# A Helical Minibinder Against a Lactobacillus TetR/AcrR Regulator

The starting design is a 65-residue minibinder with three helices, the second of which lies along the helical surface of its target, a TetR/AcrR family transcriptional regulator from Lactobacillus. All structures and outcomes described here are computed predictions about the interface, not measurements.

Target sequence: MKLTKTEEVLVFELSRYSVEKYTVTKFCQKLDINRGAFYRRYSNICDLFTSVLTLQTRRALRSVGNESMDRMFYRMLKKIKENKTFYGNLHRIAKDPPLFYRVLRKEYALAIENYMRPRGPFSVRKVELVANGIYAIIFNWVVDECRHDIRDVYQSIHLLLTHIEQTIRRTE

Starting binder: MSDIFFFLSKISDKEEKALAVFVVSVRSFEGKEKFYEKHGKFPDKEEFSKITEEAINAYFKLKNQ

Modelled complex:
């Protein structure tokens, strides 16, 4: 069972309309595998969801060249907006919500830390707080079906990131 | 004043807005965590709106000290 096939099937299944649940049985039927094959790789359906979400988040936040943190997060916002039904469904049907927010905020913090490490000193605690704030902003956007203008969401994230970026200017 | 984006639209000063977004978004996250600890589920749209309103009120209390 390939991860890219897993991502493709899950995105297809959860991108068409709002759903209240999604099961191991339904996923296995769509992928044409038995439940044993599923459980060899995943503990439950939520583990599958977080695996795909983690992959997509890391892909969107991967730094390219001398790209700014603002551009990294804007790319993620575009990904979310373009796939709002998928992200809305994941947040609606997740069985272990603490896992989602712990995973996502960890990915946001890691992306910021990776950006900052070659550029200057940073507070781990402040990065964690900013990542928590970014998660809250994106959650508010996603649960409201991404109806807020992406530019307003982006501005909010930009303002959060200024609390980190000021360290770079001070060291120069 | 039920969501953070509407609240922030009312602040014109860039430095004030940067503080407001930090305080409100971080406290909204903390409120979401407390809600989950108490109820065993994440807040829905209306429940999260109330959490955000409480975060906004906390920001105004800090501003007035």
């Amino acid at each position: 069972m390939k991860l890219t096939k897993t991502e493709e099937v899950l995105v297809f299944e959860l991108s068409r309309y709002s759903v209240e649940k999604y099961t191991v049985t339904k996923f296995c039927q769509k992928l044409d595998i038995n439940r044993g094959a599923f459980y060899r790789r995943y503990s439950n359906i939520c583990d599958l969801f977080t695996s795909v979400l983690t992959l997509q988040t890391r892909r969107a936040l991967r730094s390219v060249g001398n790209e700014s943190m603002d551009r990294m997060f804007y790319r993620m916002l575009k990904k979310i907006k373009e796939n709002k039904t998928f992200y809305g469904n994941l947040h609606r049907i997740a069985k272990d919500p603490p896992l989602f927010y712990r995973v996502l905020r960890k990915e946001y913090a890691l992306a910021i830390e990776n950006y900052m490490r070659p550029r200057g000193p940073f507070s781990v605690r402040k990065v964690e707080l900013v990542a928590n704030g970014i998660y809250a902003i994106i959650f508010n956007w996603v649960v409201d079906e991404c109806r807020h203008d992406i530019r307003d969401v982006y501005q909010s994230i930009h303002l959060l990131l200024t609390h980190i970026e000021q360290t770079i200017r001070r060291t120069e | 004043m039920s969501d953070i984006f509407f609240f922030l639209s009312k602040i014109s000063d860039k430095e004030e807005k940067a503080l407001a977004v930090f305080v409100v978004s971080v406290r909204s996250f903390e409120g979401k965590e407390k809600f989950y600890e108490k109820h065993g589920k994440f807040p829905d749209k209306e429940e999260f709106s109330k959490i955000t309103e409480e975060a906004i009120n906390a920001y105004f209390k800090l501003k007035n000290q």

Along the binder's second helix, Val21 meets the target's Ser156, Leu159 and Leu160, while Phe22 rests against Leu129, Val130, Leu160 and His163. Ser25 lies over the target's Gly133 and Ile137, and Phe29 sits among Tyr101, Arg105, Asn132 and Tyr135. From the first helix, Phe5 reaches a site formed by the target's Ile137, Asn140, Trp141, His148, Asp152 and Val153. From the third, Phe48 covers the target's Phe139 and Asn140.

Every substitution is in the binder, and residues numbered above 65 belong to the target. Each variant is compared with the parent sequence, the best design up to that point.

## The second helix and its neighbors

Predicted binding to the target after changing serine 25 to phenylalanine, phenylalanine 29 to aspartate and tyrosine 36 to phenylalanine: greatly reduced. The variant cannot be placed on the target with confidence, so its contacts are unknown. A ring may not fit where Ser25 approaches Gly133, and aspartate is a poor replacement for a ring lying among tyrosines. Tyr36, beside the target's Pro98, loses only its hydroxyl. The parent sequence is kept.

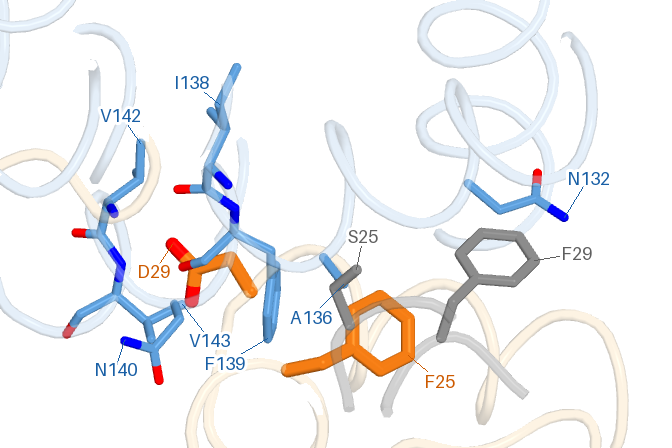
Phenylalanine 29 to aspartate and serine 25 to phenylalanine, laid onto the parent's pose near the target's Asn132, Ala136 and Phe139, with old side chains gray, new ones orange and target residues blue. Here and below, any dashes link polar atoms that lie close in one sampled model; the text goes by what most predictions agree on, which may be fewer bonds.

What is modeled in this case is leucine 8 to aspartate with phenylalanine 29 to aspartate, and it appears to impair binding severely. Again no reliable pose emerges. Leu8 only grazes the target's Ser156, whereas Phe29 is well surrounded, which makes the lost ring the likelier cause. A charge at position 8 could also disturb the binder's own fold. Neither substitution is kept.

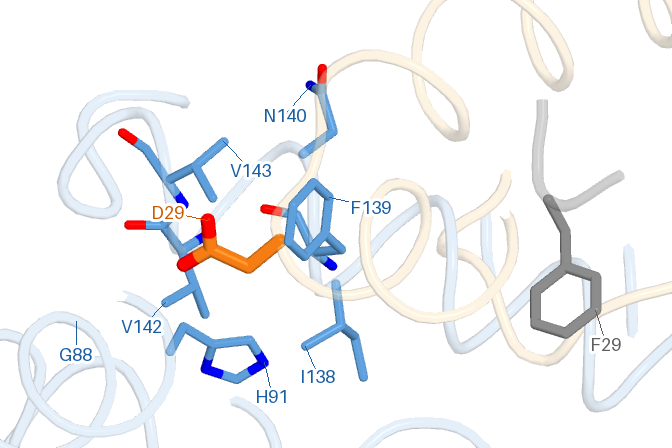
Phenylalanine 29 to aspartate, laid onto the parent's pose, with the target's Ile138, Phe139 and Asn140.

Let's talk about isoleucine 4 to phenylalanine, phenylalanine 22 to tyrosine and serine 28 to alanine. Together they are predicted to hurt binding badly. Tyr22 touches the target's Leu129 and Gly133 but gives up Val130, Leu160 and His163, suggesting that a hydroxyl is awkward in this largely nonpolar patch. Position 4 leaves Asn140, which Ala28 only brushes, and the binder's Phe5 slips off Asn140 and Trp141. The parent sequence stands.

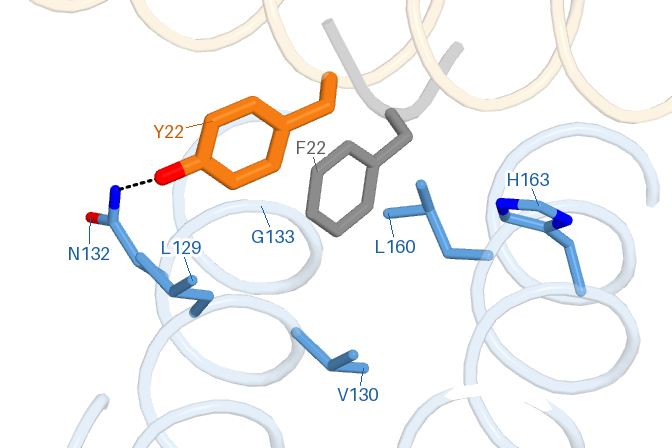
Phenylalanine 22 to tyrosine among the target's Leu129, Val130, Gly133, Leu160 and His163.

Predicted binding after changing leucine 8 to glutamine, valine 21 to glycine and phenylalanine 48 to histidine: sharply reduced. Gln8 remains marginal, Gly21 loses valine's contacts with the target's Ser156, Leu159 and Leu160, and His48 scarcely reaches Phe139. The whole binder shifts. Stripping nonpolar surface from separate places probably loosens the fit, and glycine also tends to destabilize helices. The variant is set aside.

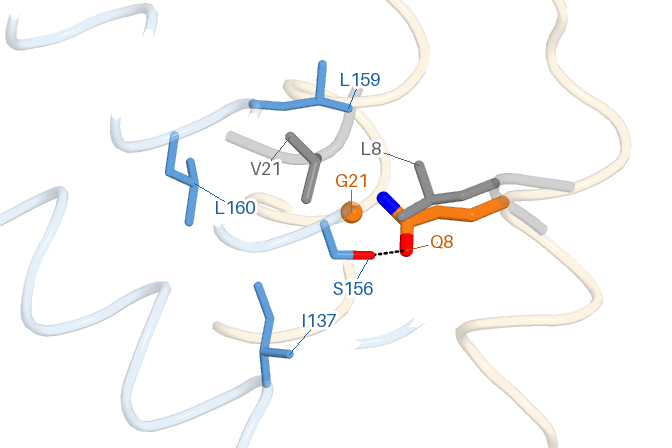
Valine 21 to glycine and leucine 8 to glutamine, near the target's Ile137, Ser156, Leu159 and Leu160.

## The rim of the interface

The next model combines alanine 18 to lysine with phenylalanine 42 to methionine, and it appears to enhance binding. Ala18 touches the target's Leu159, whereas the longer lysine lies along Thr162 and His163 and hydrogen bonds to Gln166, preserving the backbone hydrogen bond to His163. In the binder's loop, Met42 keeps Tyr101 and trades Pro97 and Pro98 for packing and a backbone hydrogen bond with Lys95. Either substitution could supply the gain, and both enter the parent sequence.

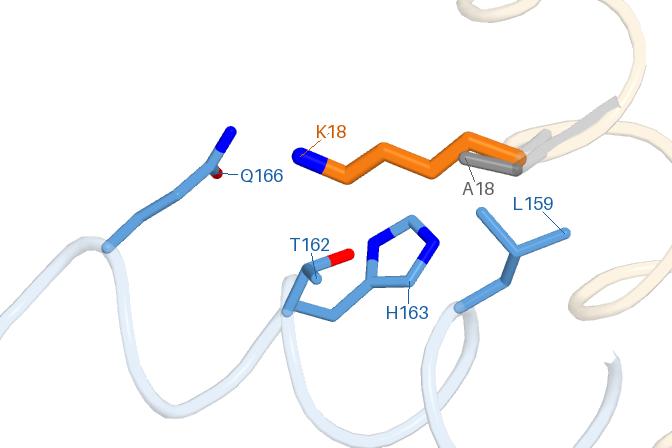
Alanine 18 to lysine beside the target's Leu159, Thr162, His163 and Gln166.

Consider serine 9 to lysine, lysine 32 to methionine and lysine 41 to histidine. This set is predicted to help binding. Where Ser9 has no steady partner, Lys9 forms a salt bridge with the target's Asp152. Met32 retains Tyr135 and Phe139 and adds Tyr101, plausibly because an uncharged, flexible chain suits these aromatic rings. His41, like the lysine it replaces, hardly touches the target, while the binder's Met42 and Pro43 settle against Phe139. All three substitutions are carried forward.

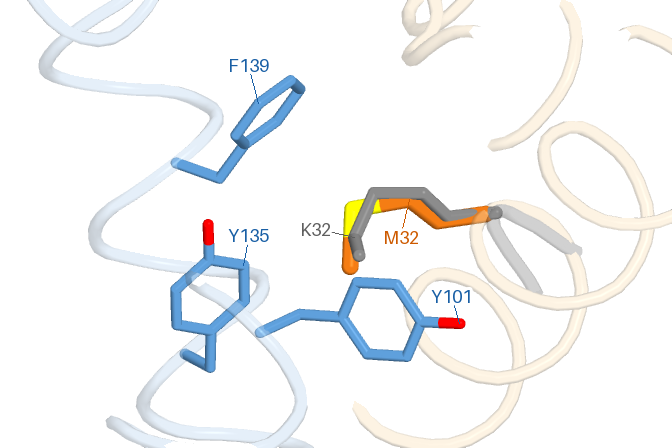
Lysine 32 to methionine with the target's Tyr101, Tyr135 and Phe139.

Predicted binding after changing phenylalanine 6 to lysine, lysine 18 to methionine and glutamate 33 to aspartate: essentially unchanged. Position 6 loses its contact with the target's His148. Met18 holds Thr162 and His163 and adds Leu159, so a positive charge seems dispensable there. Asp33 replaces packing on Tyr101 with a hydrogen bond and forms a salt bridge with Arg102. Gains and losses may cancel, and the parent sequence is retained.

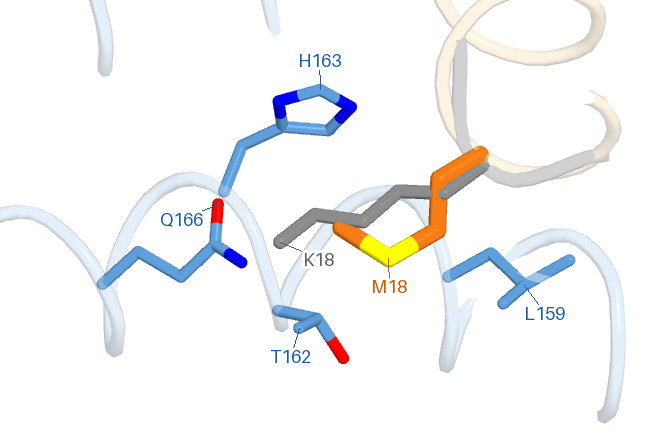
Lysine 18 to methionine near the target's Leu159, Thr162, His163 and Gln166.

Modeled next is lysine 17 to isoleucine with glutamate 33 to phenylalanine, a pair that appears to impair binding greatly. In the parent sequence, these positions touch the target's Leu159 and Tyr101, respectively. Nonpolar replacements might seem suitable for such partners, yet no dependable pose results, leaving no contacts to explain the decline. The pair is dropped.

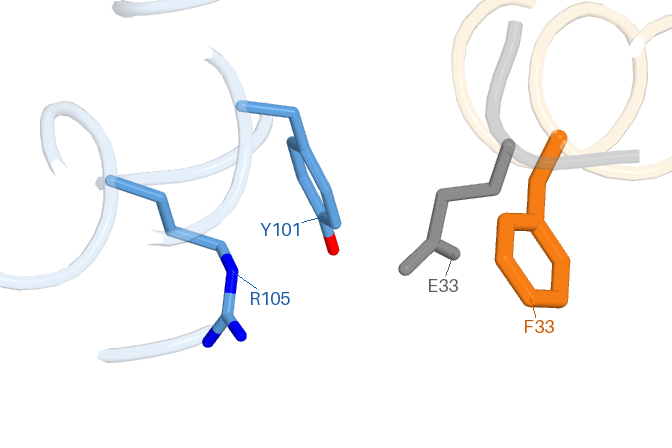
Glutamate 33 to phenylalanine with the target's Tyr101 and Arg105.

## The first helix and the aromatic patch

Now take phenylalanine 5 to tyrosine and methionine 32 to arginine. They are expected to hurt binding. Tyr5 gains a hydrogen bond to the backbone of the target's Ile137 but loses Asn140 and Asp152. Arg32 keeps only Phe139 of methionine's aromatic partners. The binder's Met42 and Pro43 also leave Phe139, and its Lys45 loses a salt bridge with Asp144. The new hydrogen bond apparently cannot offset these losses, and the parent sequence stays.

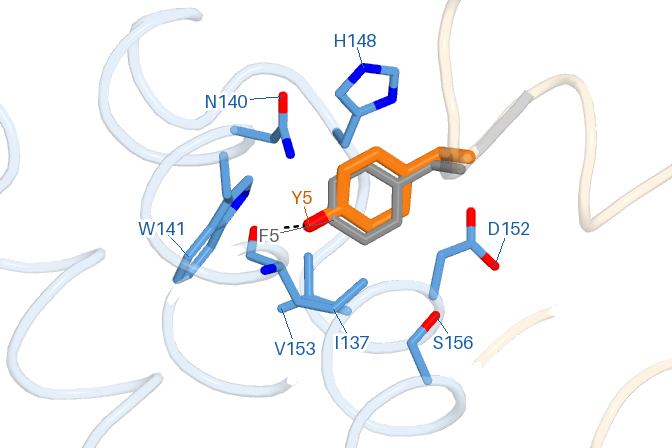
Phenylalanine 5 to tyrosine among the target's Ile137, Asn140, Trp141, His148, Asp152 and Val153.

Predicted binding after changing aspartate 3 to threonine and methionine 42 to leucine: about the same. Thr3 rests against the target's His148 instead of hydrogen bonding to it. Leu42 preserves the contacts that methionine now makes with Tyr101 and Phe139 and adds Pro97, suggesting that either nonpolar chain can serve. Neither substitution is adopted.

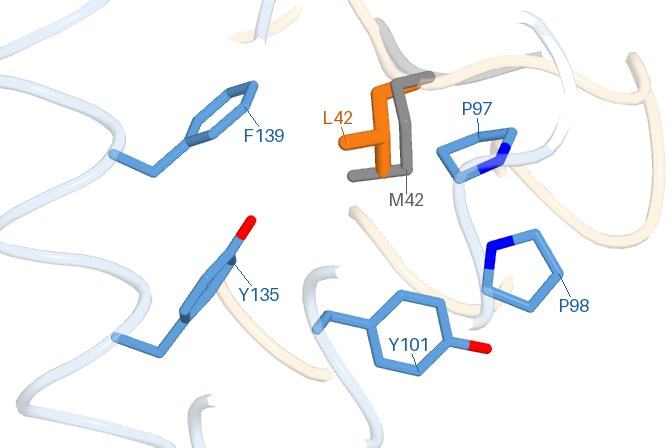
Methionine 42 to leucine near the target's Pro97, Tyr101 and Phe139.

Here the model carries phenylalanine 22 to tyrosine, phenylalanine 29 to arginine and methionine 32 to tyrosine, and binding appears severely impaired. Tyr22 loses the target's Val130. Arg29 loses Tyr135 and Arg105, whose like charge may repel it. Tyr32 turns from Tyr101 and Tyr135 toward Ala136 and a hydrogen bond with Asn140, while keeping Phe139. Thinner coverage of the target's tyrosines is a plausible cause, and the parent sequence is kept.

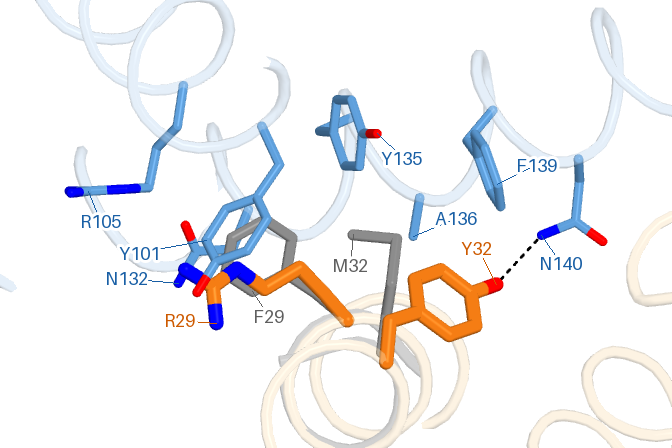
Phenylalanine 29 to arginine and methionine 32 to tyrosine, with the target's Tyr101, Arg105, Tyr135, Phe139 and Asn140.

Let's turn to lysine 9 to histidine and glutamate 33 to aspartate. They make no clear difference to predicted binding. His9 exchanges the salt bridge with the target's Asp152 for a hydrogen bond and packing. Asp33 again pairs with Arg102 and hydrogen bonds to Tyr101. These polar contacts may gain little because water competes for the same groups. The parent sequence remains.

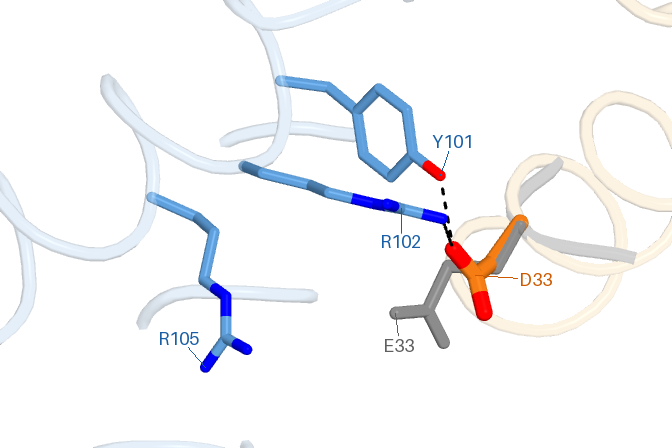
Glutamate 33 to aspartate beside the target's Tyr101, Arg102 and Arg105.

Predicted binding after changing lysine 9 to serine and threonine 52 to valine: little changed. The salt bridge with the target's Asp152 disappears, while Val52 only skims Asn140, which the binder's Ile4 now engages. Since serine is the starting residue, the earlier gain may owe more to Met32 than to Lys9, although no variant isolates either. The parent sequence keeps its lysine and threonine.

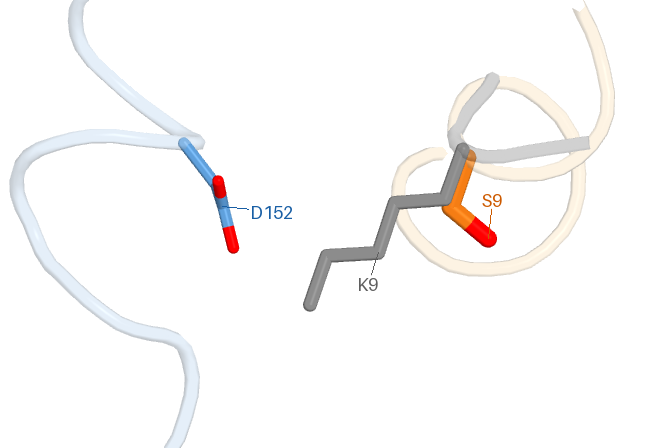
Lysine 9 to serine opposite the target's Asp152.

## The nonpolar contacts across the helices

What is modeled now is lysine 18 to tyrosine, phenylalanine 22 to glutamine and phenylalanine 29 to leucine, and the set appears to weaken binding greatly. Tyr18 keeps the target's His163, without the backbone hydrogen bond, and trades Thr162 for Leu159 and Leu160. Gln22 replaces all of phenylalanine's packing with a hydrogen bond to the Leu129 backbone. Leu29 moves from Arg105 and Asn132 toward Ala136 and Phe139. Both ring losses probably contribute, and the variant is discarded.

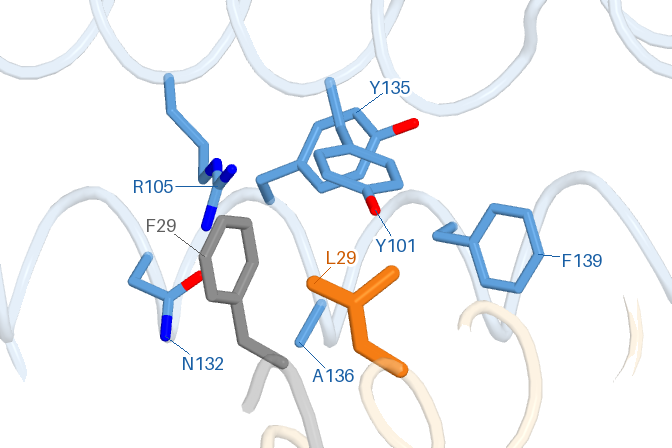
Phenylalanine 29 to leucine among the target's Tyr101, Arg105, Asn132, Tyr135, Ala136 and Phe139.

Consider phenylalanine 5 to leucine with phenylalanine 22 to isoleucine. Predicted binding hardly changes. Leu5 still reaches the target's Trp141, His148 and Val153, and Ile22 holds Leu160 and His163. Both have fewer partners than the rings, though the binder's Asp3 and Ile4 pick up contacts nearby. Nonpolar character therefore seems to matter more than aromaticity at these positions. The parent sequence is retained.

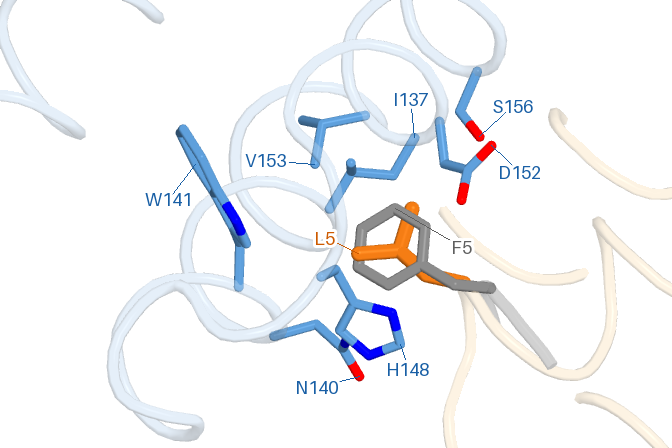
Phenylalanine 5 to leucine near the target's Ile137, Trp141, His148 and Val153.

Predicted binding after changing phenylalanine 5 to isoleucine, lysine 18 to histidine and valine 21 to alanine: roughly unchanged. Ile5 keeps all of the ring's partners except the target's Val153. His18 touches Leu159 and Thr162 and preserves the backbone hydrogen bond to His163. Ala21 retains only Leu159, but unlike glycine it maintains contact and favors a helix, which may explain the tolerance. None of these is carried forward.

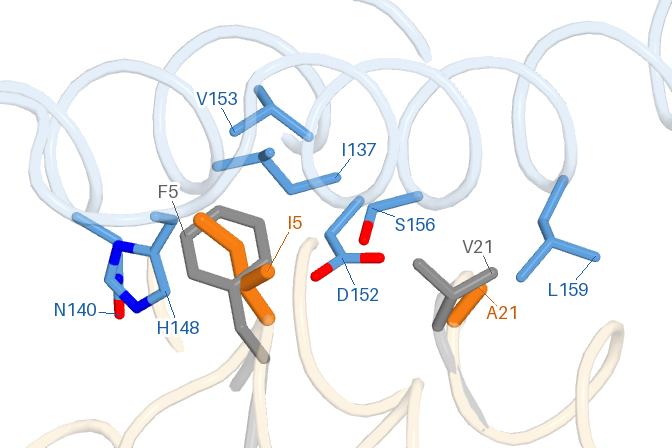
Phenylalanine 5 to isoleucine and valine 21 to alanine, with the target's Ile137, His148, Val153, Ser156 and Leu159.

This model combines leucine 8 to threonine, methionine 42 to leucine and phenylalanine 48 to leucine, and it appears to leave binding unaffected. Thr8 stays at the fringe of the target's Ser156, and Leu42 covers Tyr101 and Phe139. Leu48 keeps Phe139 and Asn140, as the earlier histidine does not, suggesting that nonpolar bulk is sufficient here. The parent sequence stands.

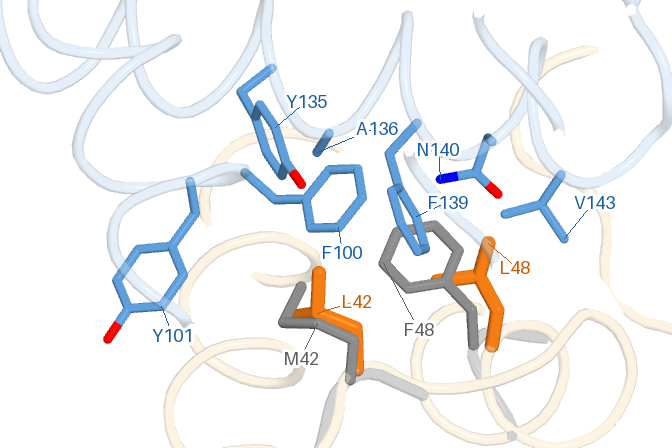
Methionine 42 to leucine and phenylalanine 48 to leucine around the target's Tyr101, Phe139 and Asn140.

Let's talk about lysine 17 to phenylalanine and serine 28 to phenylalanine. They are predicted to hurt binding badly. Phe17 extends from the target's Leu159 to Ser156 and Leu160, and Phe28, replacing a serine that only brushes Ala136, reaches Phe139. However, the binder shifts, and its Lys18 loses Thr162 and the backbone hydrogen bond to His163. The rings seem to win local contacts at the expense of the overall fit, and neither is kept.

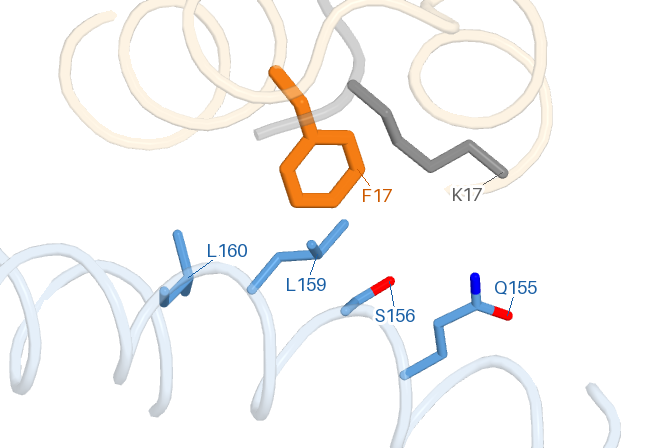
Lysine 17 to phenylalanine beside the target's Gln155, Ser156, Leu159 and Leu160.

## The interface as a whole

The best design carries serine 9 to lysine, alanine 18 to lysine, lysine 32 to methionine, lysine 41 to histidine and phenylalanine 42 to methionine. Its interface is modeled with confidence, and its predicted binding is far better than that of the starting design.

Final binder: MSDIFFFLKKISDKEEKKLAVFVVSVRSFEGMEKFYEKHGHMPDKEEFSKITEEAINAYFKLKNQ

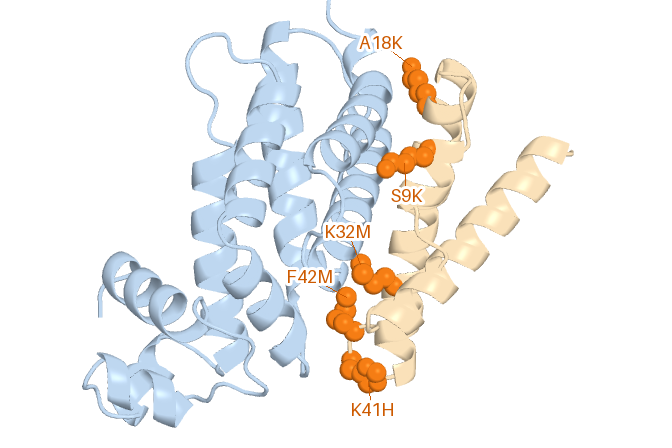
The final complex, with the target pale blue, the binder pale orange and side chains that differ from the start shown as orange spheres.

Because the substitutions come in groups, preferences at single positions are inferences. The predictions favor nonpolar side chains at binder position 5, against the target's Trp141 and His148, and at position 22, against Leu160 and His163. Phenylalanine and isoleucine serve at both, as does leucine at 5. Valine or alanine suits position 21, beside Leu159.

Around the target's Tyr101, Tyr135 and Phe139, the predictions favor phenylalanine at binder position 29, methionine at 32, methionine or leucine at 42, and phenylalanine or leucine at 48. Every variant that replaces Phe29 fares much worse. At the rim, lysine, methionine or histidine at 18 preserves the backbone hydrogen bond to His163, while salt bridges from positions 9 and 33 appear optional.

The predictions disfavor variants with tyrosine or glutamine at binder position 22, tyrosine at 5 or 18, arginine or tyrosine at 32, glycine at 21 or histidine at 48. They also disfavor those with large nonpolar groups at 17, 25, 28 or 33. Overall, they favor close nonpolar packing that leaves the second helix in its original position on the target.